A methionine on one of the target's helices offers a flexible, greasy side chain for a binder to settle against. The target is an SRPBCC family protein from Algoriphagus, possibly a single domain of it. The starting design, an 82-residue minibinder, lays its second helix over that methionine and pairs a short strand with one of the target's strands.

Target sequence: MEKTIVTVTLPIPMDKAWEVIGAVGGVDTWSPIIKSCRIESTREGGLKRYCSAEQGELIEKILLLDHQNHVLSYAITEQPILPVSSLVSTIEVSGDDFQAVIKTTSTFEVNDGANPVEIKSMIEQIYTGSYAGIAALVTQAA

Starting binder: DDEEREKDVDLGDIEALEAELKKLRRELKSFERKLEEFEKSDDGDDSSQRKREIKFLKLEITVLKAQIELLEVMLEKLRKKQ

Predicted structure:
Amino acid sequence: MEKTIVTVTLPIPMDKAWEVIGAVGGVDTWSPIIKSCRIESTREGGLKRYCSAEQGELIEKILLLDHQNHVLSYAITEQPILPVSSLVSTIEVSGDDFQAVIKTTSTFEVNDGANPVEIKSMIEQIYTGSYAGIAALVTQAA
Amino acid sequence: DDEEREKDVDLGDIEALEAELKKLRRELKSFERKLEEFEKSDDGDDSSQRKREIKFLKLEITVLKAQIELLEVMLEKLRKKQ
Repeated sequence: MEKTIVTVTLPIPMDKAWEVIGAVGGVDTWSPIIKSCRIESTREGGLKRYCSAEQGELIEKILLLDHQNHVLSYAITEQPILPVSSLVSTIEVSGDDFQAVIKTTSTFEVNDGANPVEIKSMIEQIYTGSYAGIAALVTQAA
Repeated sequence: DDEEREKDVDLGDIEALEAELKKLRRELKSFERKLEEFEKSDDGDDSSQRKREIKFLKLEITVLKAQIELLEVMLEKLRKKQ
């Protein structure tokens, strides 16, 4: 079991960062690697997020959506972007009217033959780039 | 032993963005040189492992380029607001 914690501070209001993240969908409007994104309700009453990247499709099961505490958690069993499995990520948004702080905690298994240090570095880069994209989106709309 | 990894990335103001851009540009050059060396290699290694490593390097470069472009856009917008 590998674990990463990435904390990114952005020059945008916390409420604007949560508006983007808490919408769950629309990832293709700010992520550097997602080409399309949609959400569907499951028969069990939960949510799934379907994303397409150059490397293939991702299916993310939403584990928690907490608008009061600004927390989104999701799971990916298998994915084509990184050689990892059983990924669970929890995103917590905090901050004030001037800066948003986004803490992302990820746990995962690394597939055979992959280097855990390199994978952890890439996860950090993907989340950092994604949240920079949120800041660019919010700043552009203002 | 599984080692927990923490990283703090500050993009909260112009000075922080400039520092991160400098770091990312150095990393991009390093990965581009590494990929060029792999692709110029004449060792004939056609293994599935080598193909996965090259694919991973290309993904790292793609993500770094996208990050740099986004930070450059953010930096320009913040400088105009001053």

All structures and binding outcomes here are computed, and none has been measured. Each round mutates the best binder so far, called the parent, and compares the variant with it. Mutations are always in the binder, and the target's residues are marked as such.

## Round 1: Around the strand

Q: Do E4→W, R5→Y, L11→N and K34→H reduce predicted binding?

A: Yes, greatly, so the parent stays. In the parent, E4 touches target K3, R5 forms a salt bridge with target E124, L11 rests on target V8 and L10, and K34 grazes target E118. The variant has no reliable pose. Losing the charge pair and the greasy leucine could both hurt, but their effects cannot be separated.

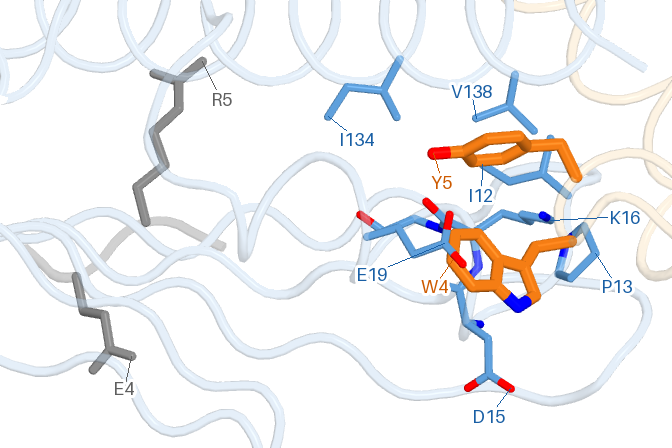
R5→Y and E4→W overlaid on the parent's pose, with old side chains gray, new ones orange and target residues, including P13, K16 and I134, blue. These views use one predicted model apiece and draw its polar contacts as dashes; the text counts only contacts that most of the models share.

## Round 2: Along the second helix

Q: Is the variant with Q49→R, F56→E, L64→F and L71→I worth pursuing for binding?

A: No, it is predicted to bind far worse. Parent F56 lies against target E118, I119 and M122, and L64 against target Q125, while Q49 and L71 only brush the surface. The variant cannot be placed with confidence. One suspect is E56, which puts a negative charge by a greasy patch and another glutamate.

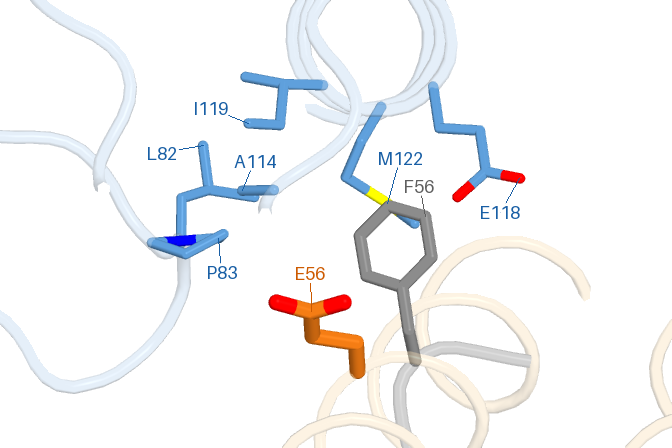
F56→E with target L82, E118, I119 and M122.

## Round 3: Loops and helix

Q: Predicted gain, loss or no change from E4→D, L11→N, G12→Q and F56→V?

A: A large loss. Again no dependable pose emerges. In the parent, the backbones of L11 and G12 hydrogen-bond with target T9, and G12 also bonds with target Q99. Glutamine may strain that loop, and valine offers target M122 less surface than phenylalanine, but neither is tested alone.

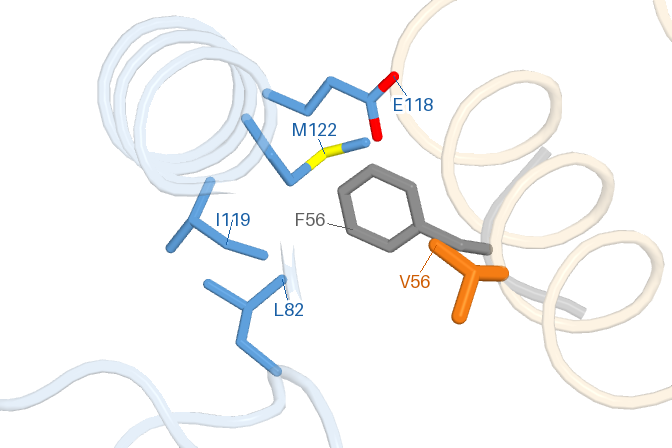
F56→V overlaid on the parent's pose, with target L82, E118, I119 and M122.

## Round 4: Position 56

Q: True or false: F56→W strengthens predicted binding.

A: False; it is essentially unchanged, and the parent stays. Tryptophan keeps the contacts with target E118, I119 and M122 and adds target L82 and P83. The patch apparently has room for a larger ring without rewarding it.

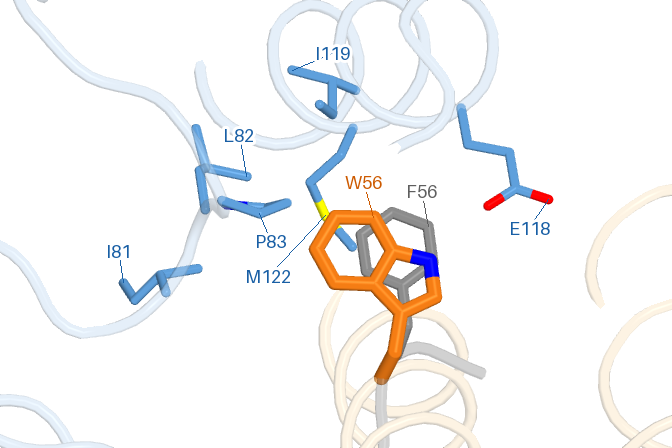
F56→W with target L82, P83, E118, I119 and M122.

## Round 5: Position 7

Q: Can K7→M be regarded as beneficial for engaging the target?

A: No, it is predicted to be inconsequential and is not kept. Like lysine, methionine lies against target E124 while its backbone pairs with target I5 and T7. The positive charge therefore seems dispensable here.

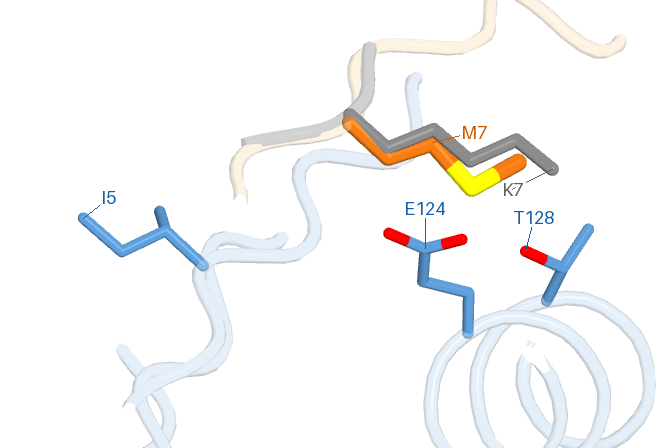
K7→M with target I5, E124 and T128.

## Round 6: Strand and flanks

Q: Do D2→Q, K7→A, L11→I and K34→S reduce predicted binding?

A: Yes, sharply. The variant has no trustworthy pose. D2 and K34 make only glancing contact in the parent, which casts suspicion on the other changes. Alanine lacks the long chain that lies on target E124, and isoleucine, branched near the backbone, may fit target V8 and L10 poorly. Neither explanation is isolated.

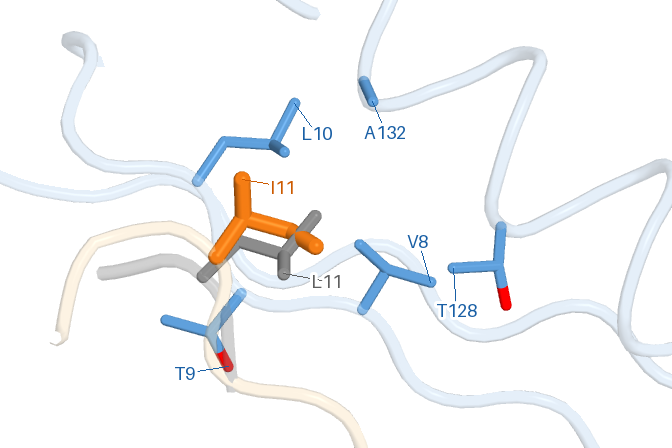
L11→I with target V8, L10, T128 and A132.

## Round 7: Position 6

Q: Is E6→Q worth pursuing?

A: Not for binding; the prediction is about the same. Glutamate and glutamine have similar shapes and both rest on target I5, so this contact probably does not depend on charge.

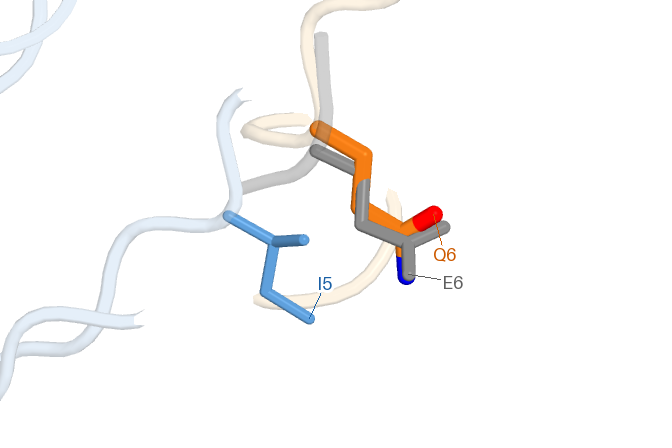
E6→Q with target I5.

## Round 8: Position 70

Q: Predicted gain, loss or no change from L70→K?

A: A large gain, and this variant becomes the parent. Leucine touches target G133, whereas lysine also spreads over target A132 and A136. Elsewhere, binder A66 meets target P32 and binder L59 leaves target I81. These small helix residues plausibly form a shallow surface that suits lysine's slender chain, with its charged tip free to stay in water. No salt bridge appears.

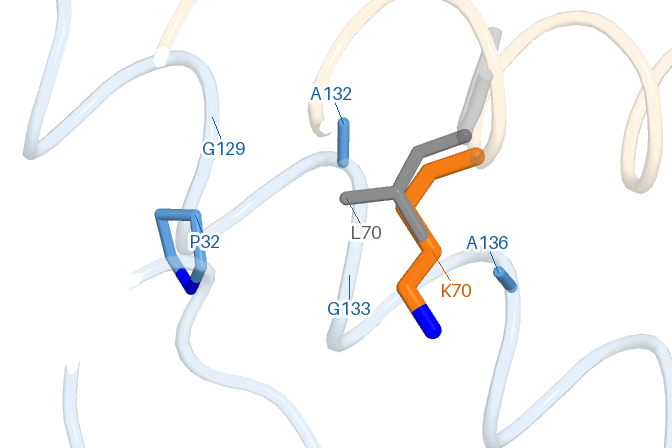
L70→K with target G129, A132, G133 and A136.

## Round 9: Position 31

Q: True or false: F31→Y strengthens predicted binding.

A: False; it barely moves, and the parent stays. On the binder's first helix, neither ring makes lasting contact with the target, so the added hydroxyl seems to have little to offer.

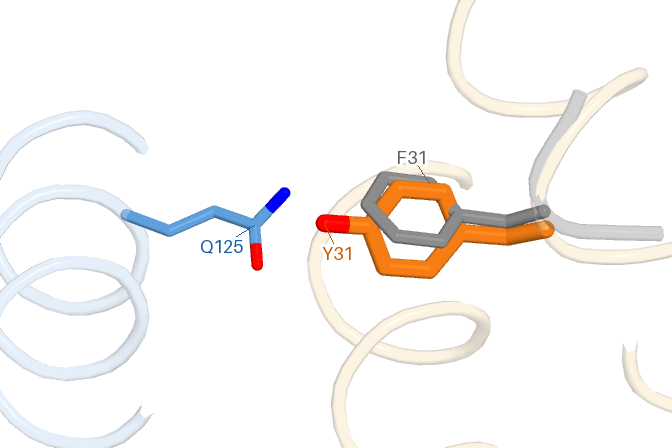
F31→Y with target Q125.

## Round 10: Position 12

Q: Can G12→S be regarded as beneficial for engaging the target?

A: No, it is predicted to be detrimental. Serine keeps the backbone pairing with target T9 but loses the hydrogen bond to target Q99, and binder M74 comes off target A136. Glycine may allow a loop shape that is awkward for residues with a side chain.

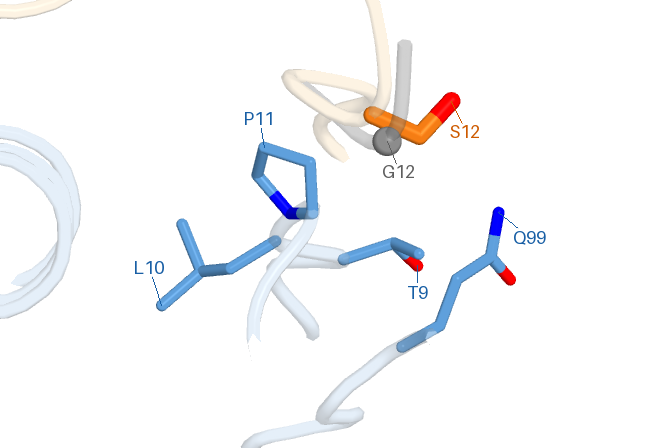
G12→S with target T9, L10, P11 and Q99.

## Round 11: Position 66

Q: Does A66→Q reduce predicted binding?

A: No, binding holds in the model, but without a gain the parent stays. Both side chains touch target P32. Glutamine's amide finds no hydrogen-bond partner on the target, which may be why it adds nothing.

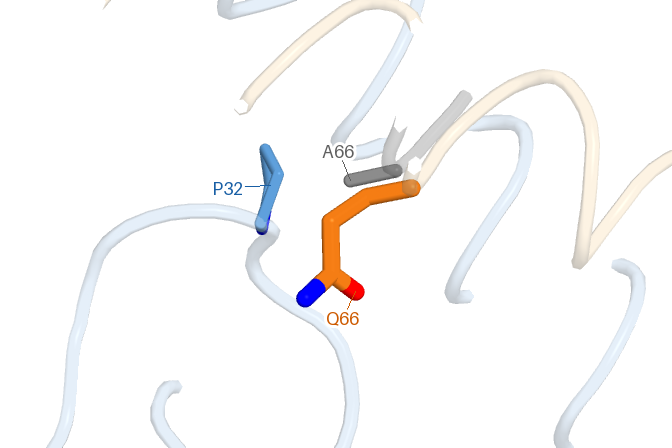
A66→Q with target P32.

## Round 12: Position 2

Q: Is D2→N worth pursuing?

A: Not for binding, which is predicted to stay level. Aspartate and asparagine both just skim target E2, probably too lightly for the lost negative charge to matter.

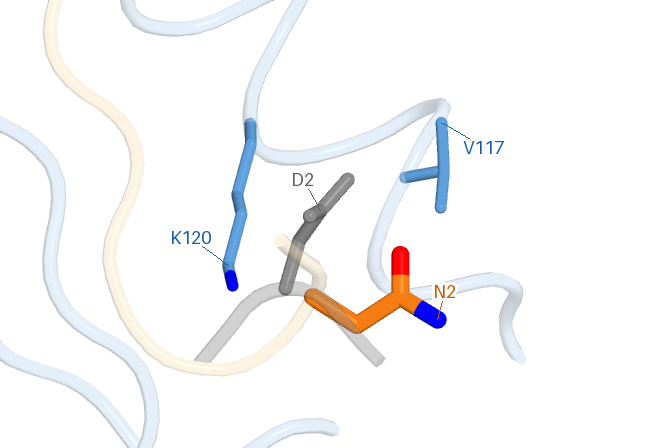
D2→N with target V117 and K120.

## Round 13: Strand and following loop

Q: Predicted gain, loss or no change from D2→E, V9→Q, L11→F and D13→V?

A: No real change, and the parent stays. The pose, however, shifts. Q9 gives up valine's pairing with target T7 and T9, F11 and E2 have no stable contact, and binder R5 and K7 lose their backbone bonds to target I5. Instead, V13 settles on target P11 and A135, and binder D10, L17 and E20 meet target T139, A136 and T128, respectively. The new contacts may offset the lost ones, so similar outcomes can hide different interfaces.

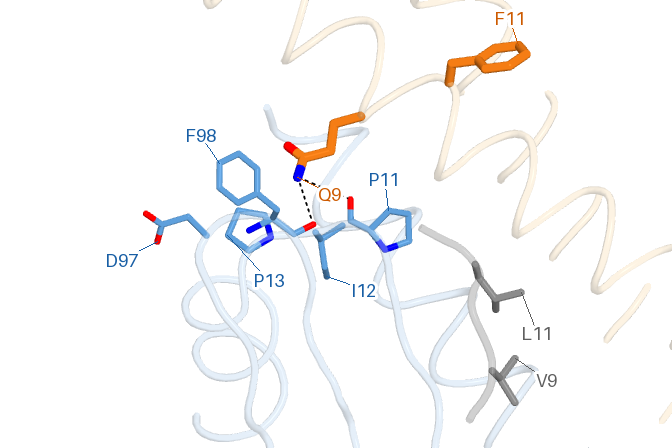
V9→Q and L11→F, with the parent overlaid on the variant's pose, and target P11, I12, P13, D97 and F98.

## Round 14: Charged positions

Q: True or false: D1→N, D10→N, R52→E and E60→M together strengthen predicted binding.

A: True, it improves, and the whole set passes into the new parent. M60 keeps glutamate's contact with target M122 and adds target Q125, plausibly a better match for a greasy spot. N1 removes a negative charge near target E2, N10 still only grazes target T9, and position 52 stays out of contact. Binder L11 takes over target A132 from K70, while binder E53 comes near the like-charged target E118. No single mutation can claim the gain.

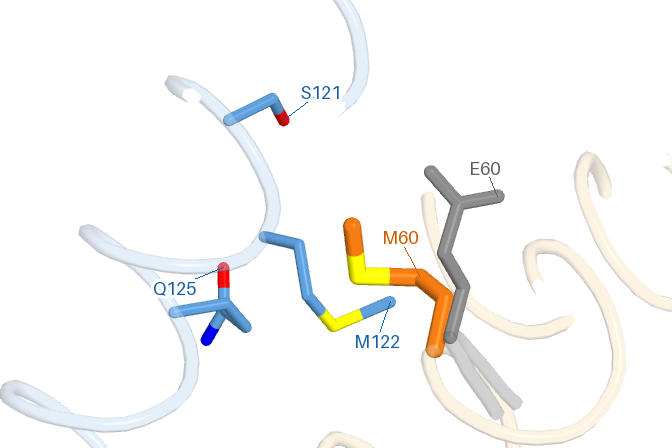
E60→M with target S121, M122 and Q125.

## Round 15: Position 59

Q: Can L59→Y be regarded as beneficial for engaging the target?

A: No, it is predicted to be highly detrimental. Tyrosine keeps leucine's contact with target M122 and adds target I33, I81 and I126. Farther along the helix, though, binder K70 and M74 lose target A136, and V73 loses target Q140. The bulky ring may lever the helix out of its seat, costing more than it gains locally.

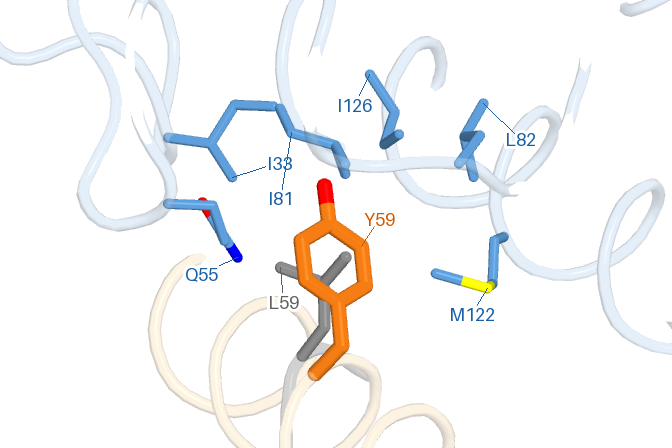
L59→Y with target I33, I81, M122 and I126.

## Round 16: Strand and helix

Q: Do E4→K, R5→Y, L59→F and K70→R reduce predicted binding?

A: Yes, by a wide margin. K4 loosens the contact with target K3, and Y5 keeps backbone pairing but loses the salt bridge to target E124. F59 leaves target M122 for target I33, Q55, I81 and I126. R70 hydrogen-bonds to the backbone of target W30 and G129 but leaves target A136. Binder G12 also loses its bonds to target T9 and Q99. The result fits a dislike of rings at 59, although any of these mutations may contribute.

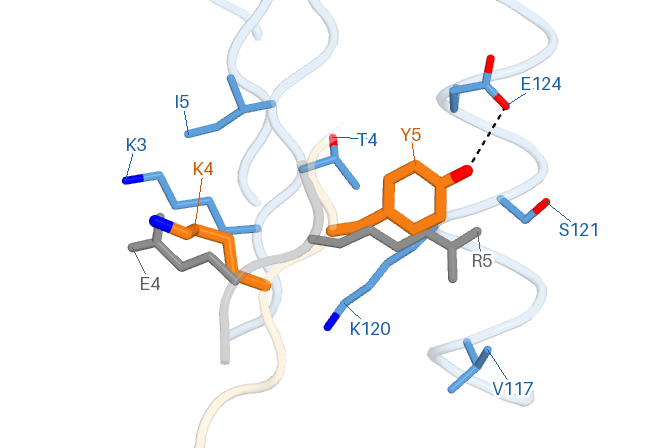
R5→Y and E4→K with target K3, T4, K120 and E124.

## Round 17: Hydrophobic swaps

Q: Is the variant with N10→I, F56→L, V63→L and L64→V worth pursuing for binding?

A: No, it is expected to bind much worse. I10 still barely reaches target T9, and L56 keeps target M122 but trades target E118 for P83. L63 holds target I126 and gains target P32 and I33, yet leaves target Q125, which the shorter V64 now scarcely meets. Binder G12 again loses its hydrogen bonds. Shape seems to matter as well as greasiness, though the cause is not isolated.

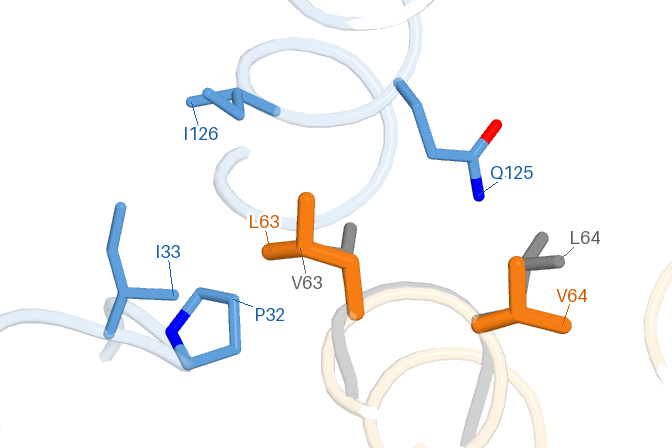
V63→L and L64→V with target P32, I33, Q125 and I126.

## Round 18: Position 2 again

Q: Predicted gain, loss or no change from D2→N in the current parent?

A: No change, and it is not kept. Neither residue holds a contact with the target, consistent with round 12. Binder L78 picks up target T139 without evident benefit.

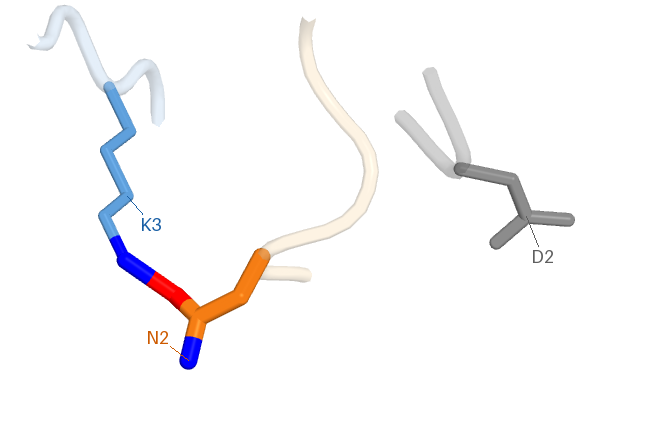
D2→N, with the parent overlaid on the variant's pose, and target K3.

## What the target wants

The best design overall comes from round 14 and carries D1→N, D10→N, R52→E, E60→M and L70→K. It is predicted to bind far better than the start, with a confidently modelled interface.

Final binder: NDEEREKDVNLGDIEALEAELKKLRRELKSFERKLEEFEKSDDGDDSSQRKEEIKFLKLMITVLKAQIEKLEVMLEKLRKKQ

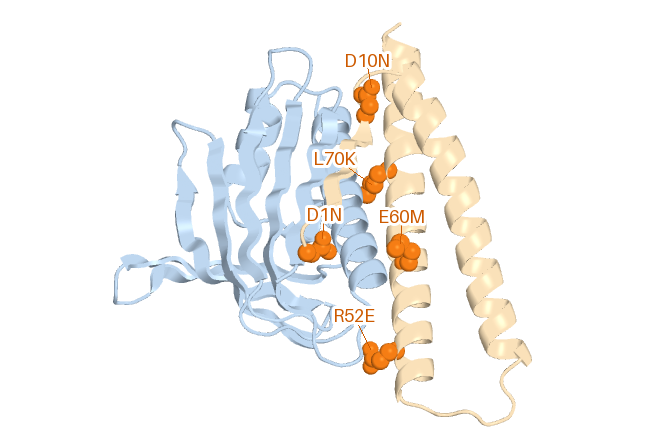
The final complex, with the target pale blue, the binder pale orange and side chains that differ from the start as orange spheres.

The predictions favor a binder that combines strand pairing with a well-seated helix. In the best design, the backbones of binder R5, K7, V9, L11 and G12 pair with target I5, T7 and T9. Glycine is favored at 12, where it also bonds to target Q99. Arginine at 5, opposite target E124, and leucine at 11, over target V8 and L10, are prudent to keep, though neither is tested alone. Position 7 accepts either lysine or methionine.

Around target M122, the predictions favor an aromatic at binder position 56 and leucine at 59, and methionine at 60 belongs to an improving set. Binder V63, L64 and Q67 cover target Q125. The clearest single gain is lysine at 70, over target G133 and A136, beyond which binder V73, M74, K77 and L78 extend the interface to target P11, T139 and Q140.

The predictions argue against a ring at 59 and serine at 12 and, less certainly, against small or acidic residues at 56. They show little to gain from the swaps tried at 2, 6, 31 and 66, and they do not reward extra local contacts that come at the expense of the helix's far end.